# Changing a nanobody against a carboxypeptidase regulatory-like domain protein

The target is a carboxypeptidase regulatory-like domain-containing protein from a Gammaproteobacteria bacterium.

Target sequence: MFKRFLLIISLISIPSYAQELTSDITGTVSNTAGNNVSNARVVLTYEPTNSETVRVTGANGRFSFGGLKPGGPYTVSVSSADFNSEEVSNVNLVVGDTTRLNFILGSIDEVLLLLREQNV

Starting nanobody, numbered sequentially along the chain: QVQLVQSGGGLVQAGGSLRLSCAASVRVSSLHAIGWYRQAPGKQRELVADIFRKVGPVYADSGKGRFTISRDNAKNTVYLQMNRLKPEDTAVYYCHADLTKNIGDNAWGQGTQVTVSS

In silico complex, binder last:
Amino acid sequence: MFKRFLLIISLISIPSYAQELTSDITGTVSNTAGNNVSNARVVLTYEPTNSETVRVTGANGRFSFGGLKPGGPYTVSVSSADFNSEEVSNVNLVVGDTTRLNFILGSIDEVLLLLREQNV
Amino acid sequence: QVQLVQSGGGLVQAGGSLRLSCAASVRVSSLHAIGWYRQAPGKQRELVADIFRKVGPVYADSGKGRFTISRDNAKNTVYLQMNRLKPEDTAVYYCHADLTKNIGDNAWGQGTQVTVSS
């Protein structure tokens, strides 16, 4: 009784619990030659409110959206000056998880979500 | 069809400033996004800055902190203010607009040469 109460009391003072109630989307933008696509615009839309967030890829071709509302549906669209654009719709996020989306630009067959990855 | 007419640009010494202008044939406030790309010799065309209707300005790393994109809705014109220019900023600069969220529904300006001498 006495040692368990002391541990519980000391943990109550930490207000960090809200961060585990969100979801993330991460991923890459590459071309059909396998090279990273820098300076691609990645637009995330939360469809229920039609709200948008934008990222621009750097030299590594990576993008990340953190602190997202779980559920959806979300749409992720990628555009670039020199390659075909791509879009993935009906993305539904699980609380506490990271959804990984990898885009390959310049292919007419690129409609598919390549990977989903769980993050603890 | 949406037309984008560019002006500004030219030759400037390193450390100098230029302002590029892009006038649209439609209300710029109705476009999903409007902004600027550039293409240096032997390089791919790359984003410089964009204004998304719902998000506002976004910037690529290359001009971050030196370039400012702005919009004048009354003149249907978007501006790129380029400060502290470097020789590596030498490129043809293109205005680009997304008319809607739909992929492929876009327009390009004619291009404006910017040359920064050292």

All structures and effects described here come from computation, not from experiments.

## Round 1: H to Y at position 32, I to F at position 103

With these two changes, predicted binding is stronger than for the starting design. In the binder's CDR1, H32 only grazes target E52, whereas Y32 lies against it and forms a hydrogen bond. In CDR3, F103 keeps the isoleucine's contacts with target S85 and E86 and adds E87. Binder K101 also gains a salt bridge to target E52, although binder Y37 loses its hydrogen bond to target R41.

The larger rings plausibly cover more surface, but neither can be credited separately. This design becomes the running best.

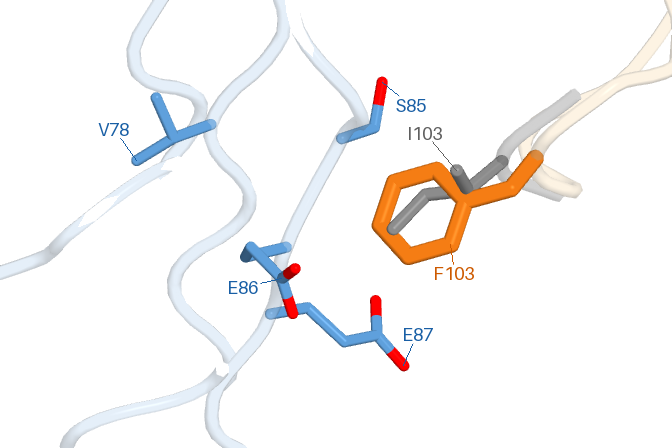
I to F at position 103 beside target V78, S85, E86 and E87, with the old side chain gray, the new one orange and target residues blue. The close-ups each come from a single predicted structure, whose polar contacts are dashed; some don't hold up in repeat predictions, and the text doesn't count them.

## Round 2: D to G at position 98

This CDR3 change is expected to hurt. Binder D98 forms a salt bridge with target R41, and glycine has no side chain to replace it. Binder F103 picks up target S80 and A81, but other contacts go, including binder L47 with target R41 and binder K101 with target E52. The acid probably helps hold the surrounding interface together, and it stays.

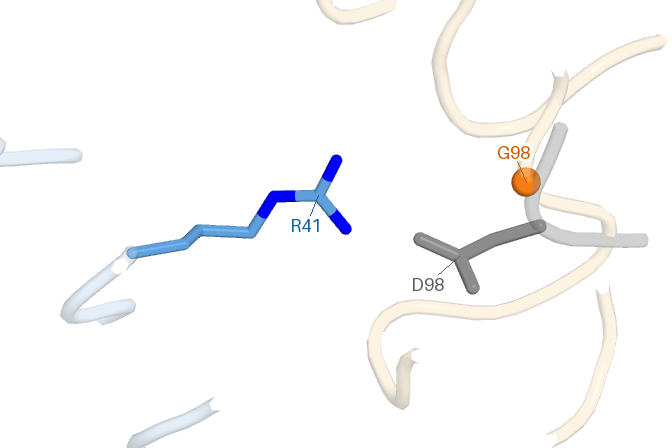
D to G at position 98, with target R41.

## Round 3: D to E at position 50, V to L at position 58

The pair ranks far lower than the running best and is dropped. In the binder's CDR2, D50 supplies another salt bridge to target R41, while V58 rests on target V54. The variant has no reliable placement on the target, so its contacts cannot be read. Both changes preserve chemistry but add length, which suggests a tight fit at one or both sites.

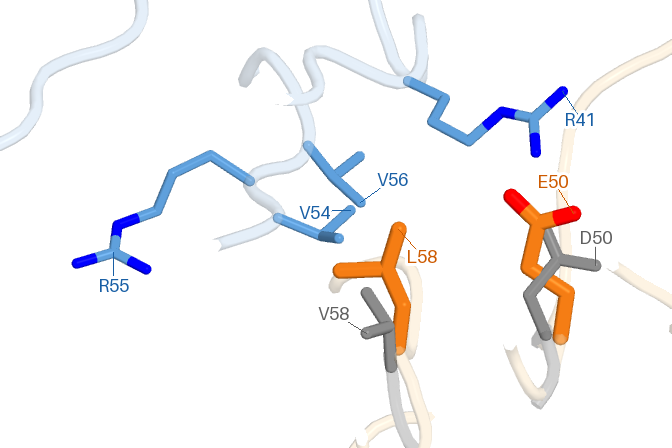
D to E at position 50 and V to L at position 58, with target R41, V54, R55 and V56.

## Round 4: F to D at position 52

Predicted binding is much weaker, and binder F52 is retained. Its CDR2 ring lies against target R41, V43 and V54, and with aspartate there the model finds no convincing complex. An acid might seem a good partner for the arginine, but a small charged group is probably a poor cover for two valines.

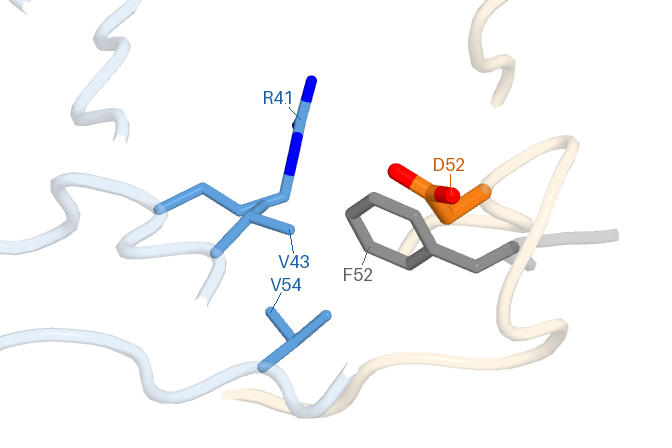
F to D at position 52, with target R41, V43 and V54.

## Round 5: Y to G at position 32, V to S at position 58

Together these are expected to hurt badly, and neither is kept. Glycine removes the ring and hydroxyl that meet target E52, while serine puts a small polar group where the binder's valine touches target V54. No dependable binding arrangement emerges, and either loss could be responsible.

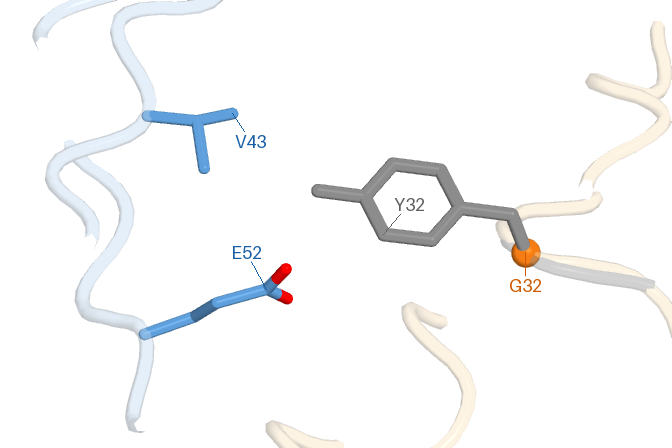
Y to G at position 32, laid onto the earlier design's pose, with target V43 and E52.

## Round 6: N to E at position 106

Predicted binding is improved, and E106 joins the running best. Neither side chain at this CDR3 position makes a lasting contact with the target. Elsewhere, binder V58 gains contact with target V56, and binder W108 loses contact with target A81. An effect on loop shape or overall charge is possible, but the contacts offer no clear explanation.

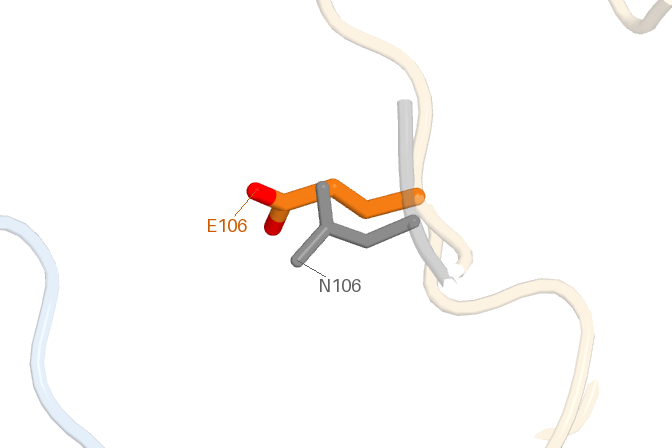
N to E at position 106, with no target residue near enough to draw.

## Round 7: D to A at position 50, F to L at position 52

This variant ranks far lower and is set aside. Alanine cannot make the binder's salt bridge to target R41, and leucine stays hydrophobic but lacks the flat ring that covers target R41, V43 and V54. The model cannot place the variant with confidence, perhaps because two partners of the same arginine change at once.

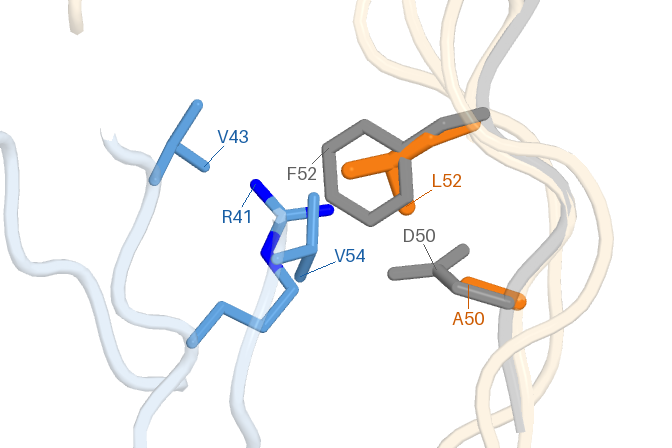
D to A at position 50 and F to L at position 52, laid onto the earlier design's pose, with target R41, V43 and V54.

## Round 8: F to G at position 52, F to A at position 103

Predicted binding is sharply reduced, so both phenylalanines stay. The binder gives up one ring over target R41, V43 and V54 and another against target S85, and no trustworthy complex results. Lost hydrophobic surface is the likely cause. Round 4 suggests that position 52 could be enough, so this says little about position 103.

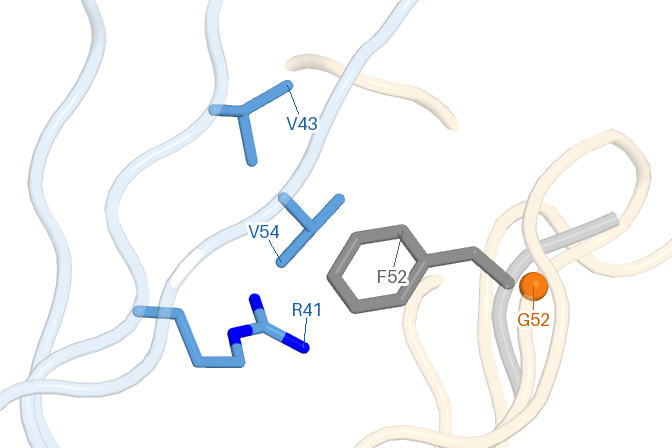
F to G at position 52, laid onto the earlier design's pose, with target R41, V43 and V54.

## Round 9: D to G at position 98

Applied to the running best that now carries E106, this change ranks far lower and is again rejected. The salt bridge to target R41 disappears, and the binder shifts on the target. Binder E46, L47 and F52 lose their packing against target N39, R41 and V43 respectively. New contacts from binder K54 and F103 apparently do not compensate, supporting the idea that D98 helps position the nanobody.

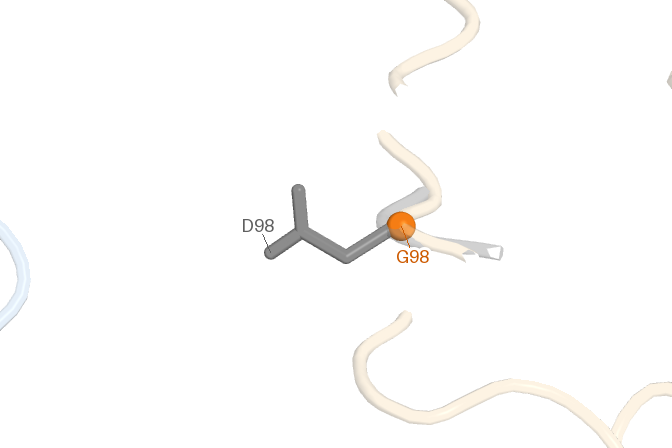
D to G at position 98, with the old binder laid onto the new pose and no target residue near enough to draw.

## Round 10: D to R at position 98, K to Y at position 101

These CDR3 changes make predicted binding much weaker and are discarded. The binder's D98 pairs with target R41, and its K101 with target E52. Arginine would bring a positive charge toward another positive charge, while tyrosine cannot form a salt bridge. Either could explain why the variant's placement is uncertain.

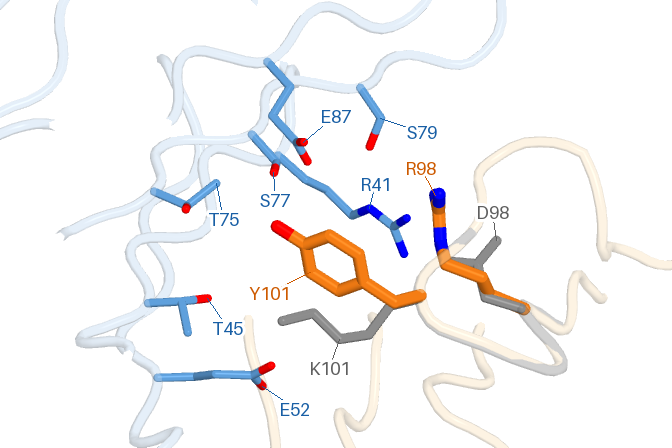
D to R at position 98 and K to Y at position 101, laid onto the earlier design's pose, with target R41, T45, E52, T75, S77, S79 and E87.

## Round 11: Y to R at position 32, F to S at position 103

The combination is expected to hurt considerably, leaving the running best as it is. Binder R32 trades the tyrosine's hydrogen bond and packing for a salt bridge with target E52, but it also sits near the like charge of target R41. Binder S103 only brushes target S85, where the ring rested.

Binder K101 loses its own bridge to target E52, and binder K54 loses a hydrogen bond to the backbone of target N50. The new salt bridge seems to cost more than it brings, though the missing ring at 103 may share the blame.

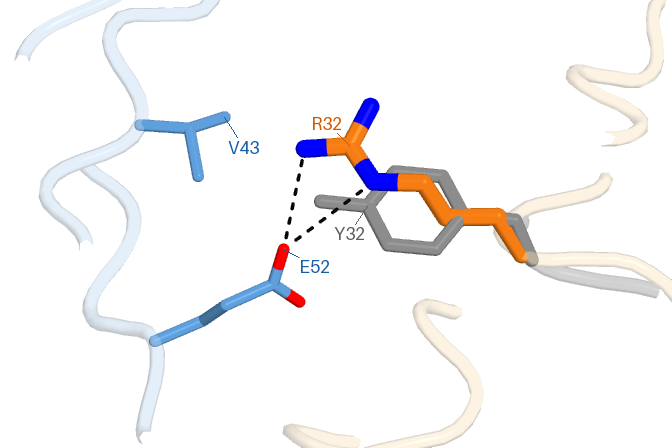
Y to R at position 32, with target V43 and E52.

## Round 12: Y to T at position 32, A to G at position 33

This CDR1 pair ranks much lower and is not carried forward. Threonine keeps a hydroxyl but is probably too short to meet target E52 as tyrosine does. Binder A33 has only a marginal contact with target R41, though glycine could loosen the loop. With no credible complex to inspect, both explanations are tentative.

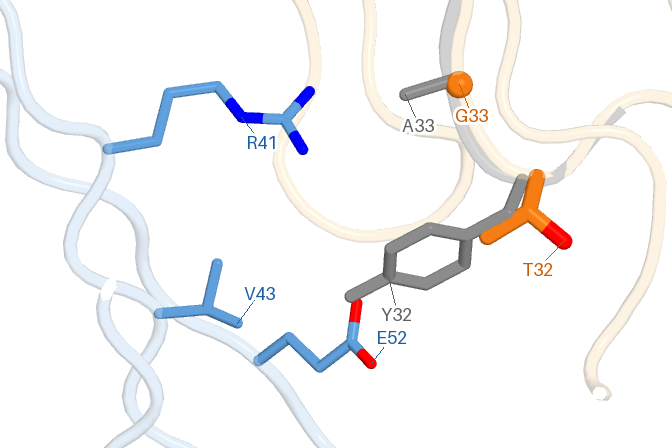
Y to T at position 32 and A to G at position 33, laid onto the earlier design's pose, with target R41, V43 and E52.

## Round 13: Y to I at position 32, D to S at position 50

Predicted binding is greatly reduced, and the running best stands. The binder's isoleucine cannot hydrogen-bond to target E52, and its serine has no charge to pair with target R41. Losing polar partners for both charged residues may be why the model settles on no clear arrangement.

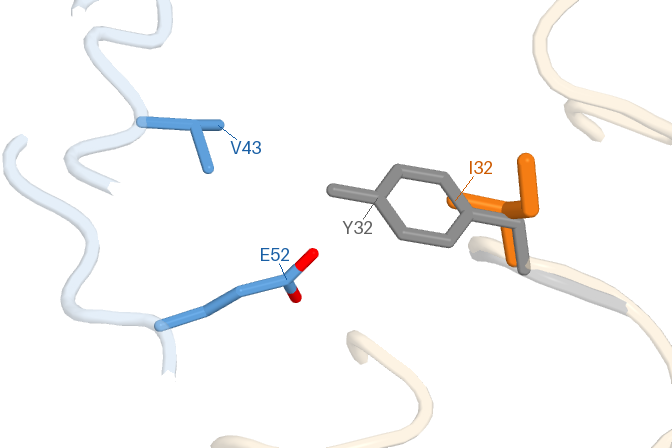
Y to I at position 32, laid onto the earlier design's pose, with target V43 and E52.

## Round 14: K to R at position 101, G to S at position 104

These two CDR3 changes are expected to help, and both enter the running best. Binder K101 pairs with target E52, whereas R101 forms its salt bridge with target E47 in a loop. Position 104 makes no stable target contact before or after, but its neighbor F103 gains packing against target R41, V43 and S79.

Arginine's reach, or a backbone made less flexible by serine, may seat CDR3 better. Their contributions cannot be separated.

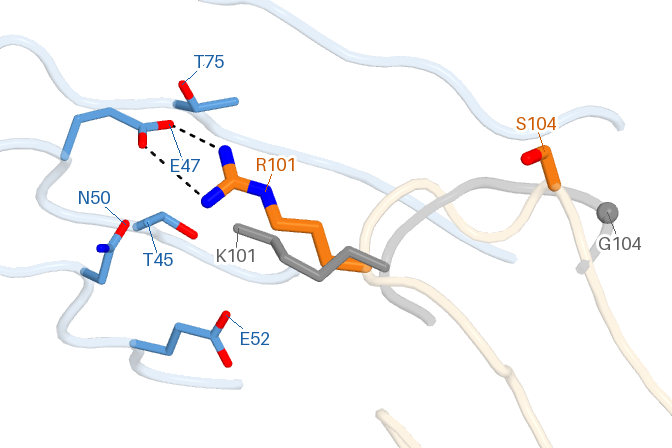
K to R at position 101 and G to S at position 104, with target T45, E47, N50, E52 and T75.

## Round 15: V to K at position 55, F to L at position 103

Predicted binding is far weaker, and neither change is adopted. In CDR2, binder V55 rests against target E52 and V54, while binder F103 now spans target R41, V43, S77, V78, S79 and S85. The variant cannot be reliably positioned. Lysine may suit the target's valine poorly despite the nearby acid, and leucine may be too small for the broad patch under the ring.

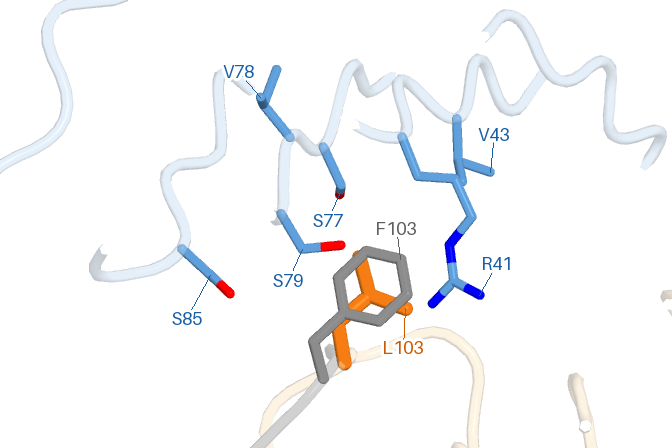
F to L at position 103, with target R41, V43, S77, V78, S79 and S85.

## Round 16: Y to G at position 59

The change ranks far lower, so the tyrosine remains. Binder Y59, in CDR2, only skims target V56. Glycine makes no persistent contact, and neighboring V58 also loses its contact with target V56. These small losses hardly explain so large a drop, and the tyrosine may instead support the binder's local structure.

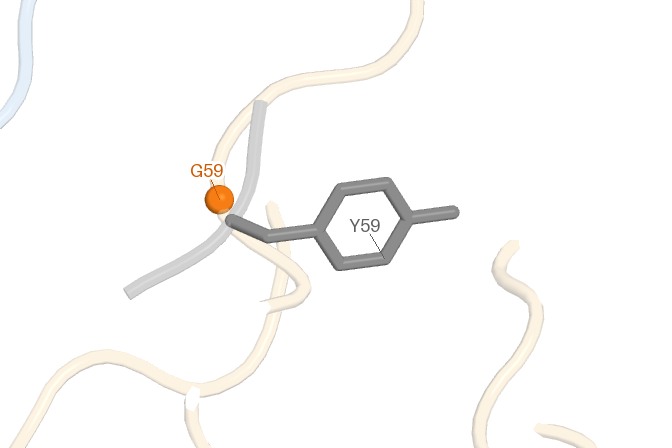
Y to G at position 59, with no target residue near enough to draw.

## The overall best and what the target wants

The best design is the one from round 14, carrying Y32, R101, F103, S104 and E106. It ranks far higher than the start, and its interface is predicted with confidence.

Final sequence: QVQLVQSGGGLVQAGGSLRLSCAASVRVSSLYAIGWYRQAPGKQRELVADIFRKVGPVYADSGKGRFTISRDNAKNTVYLQMNRLKPEDTAVYYCHADLTRNFSDEAWGQGTQVTVSS

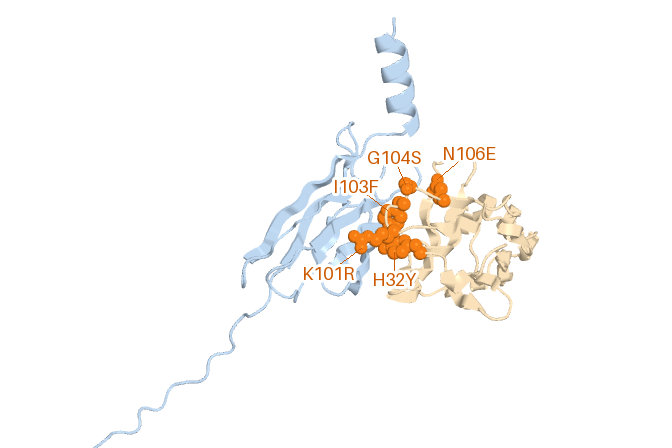
The final complex, with the target pale blue, the binder pale orange and side chains that differ from the start as orange spheres.

The predictions favor a binder built around target R41, with salt bridges from binder D50 and D98, a hydrogen bond from framework Y37, and packing from L47, F52 and F103. Single changes support the acid at 98 and the ring at 52 most directly. The evidence for D50 and F103 comes from paired changes.

Around this center, the models favor compact hydrophobic side chains at binder positions 55 and 58 over target V54, a tyrosine at 32 for target E52, and a positive side chain at 101 that reaches target E47. Binder E46 and K54 add hydrogen bonds to target N39 and the backbone of target N50. Binder Y59 and E106 are also preferred, despite little or no direct contact.

The predictions argue against removing the acids around target R41, bringing positive charge near it, or shrinking the binder's aromatic side chains.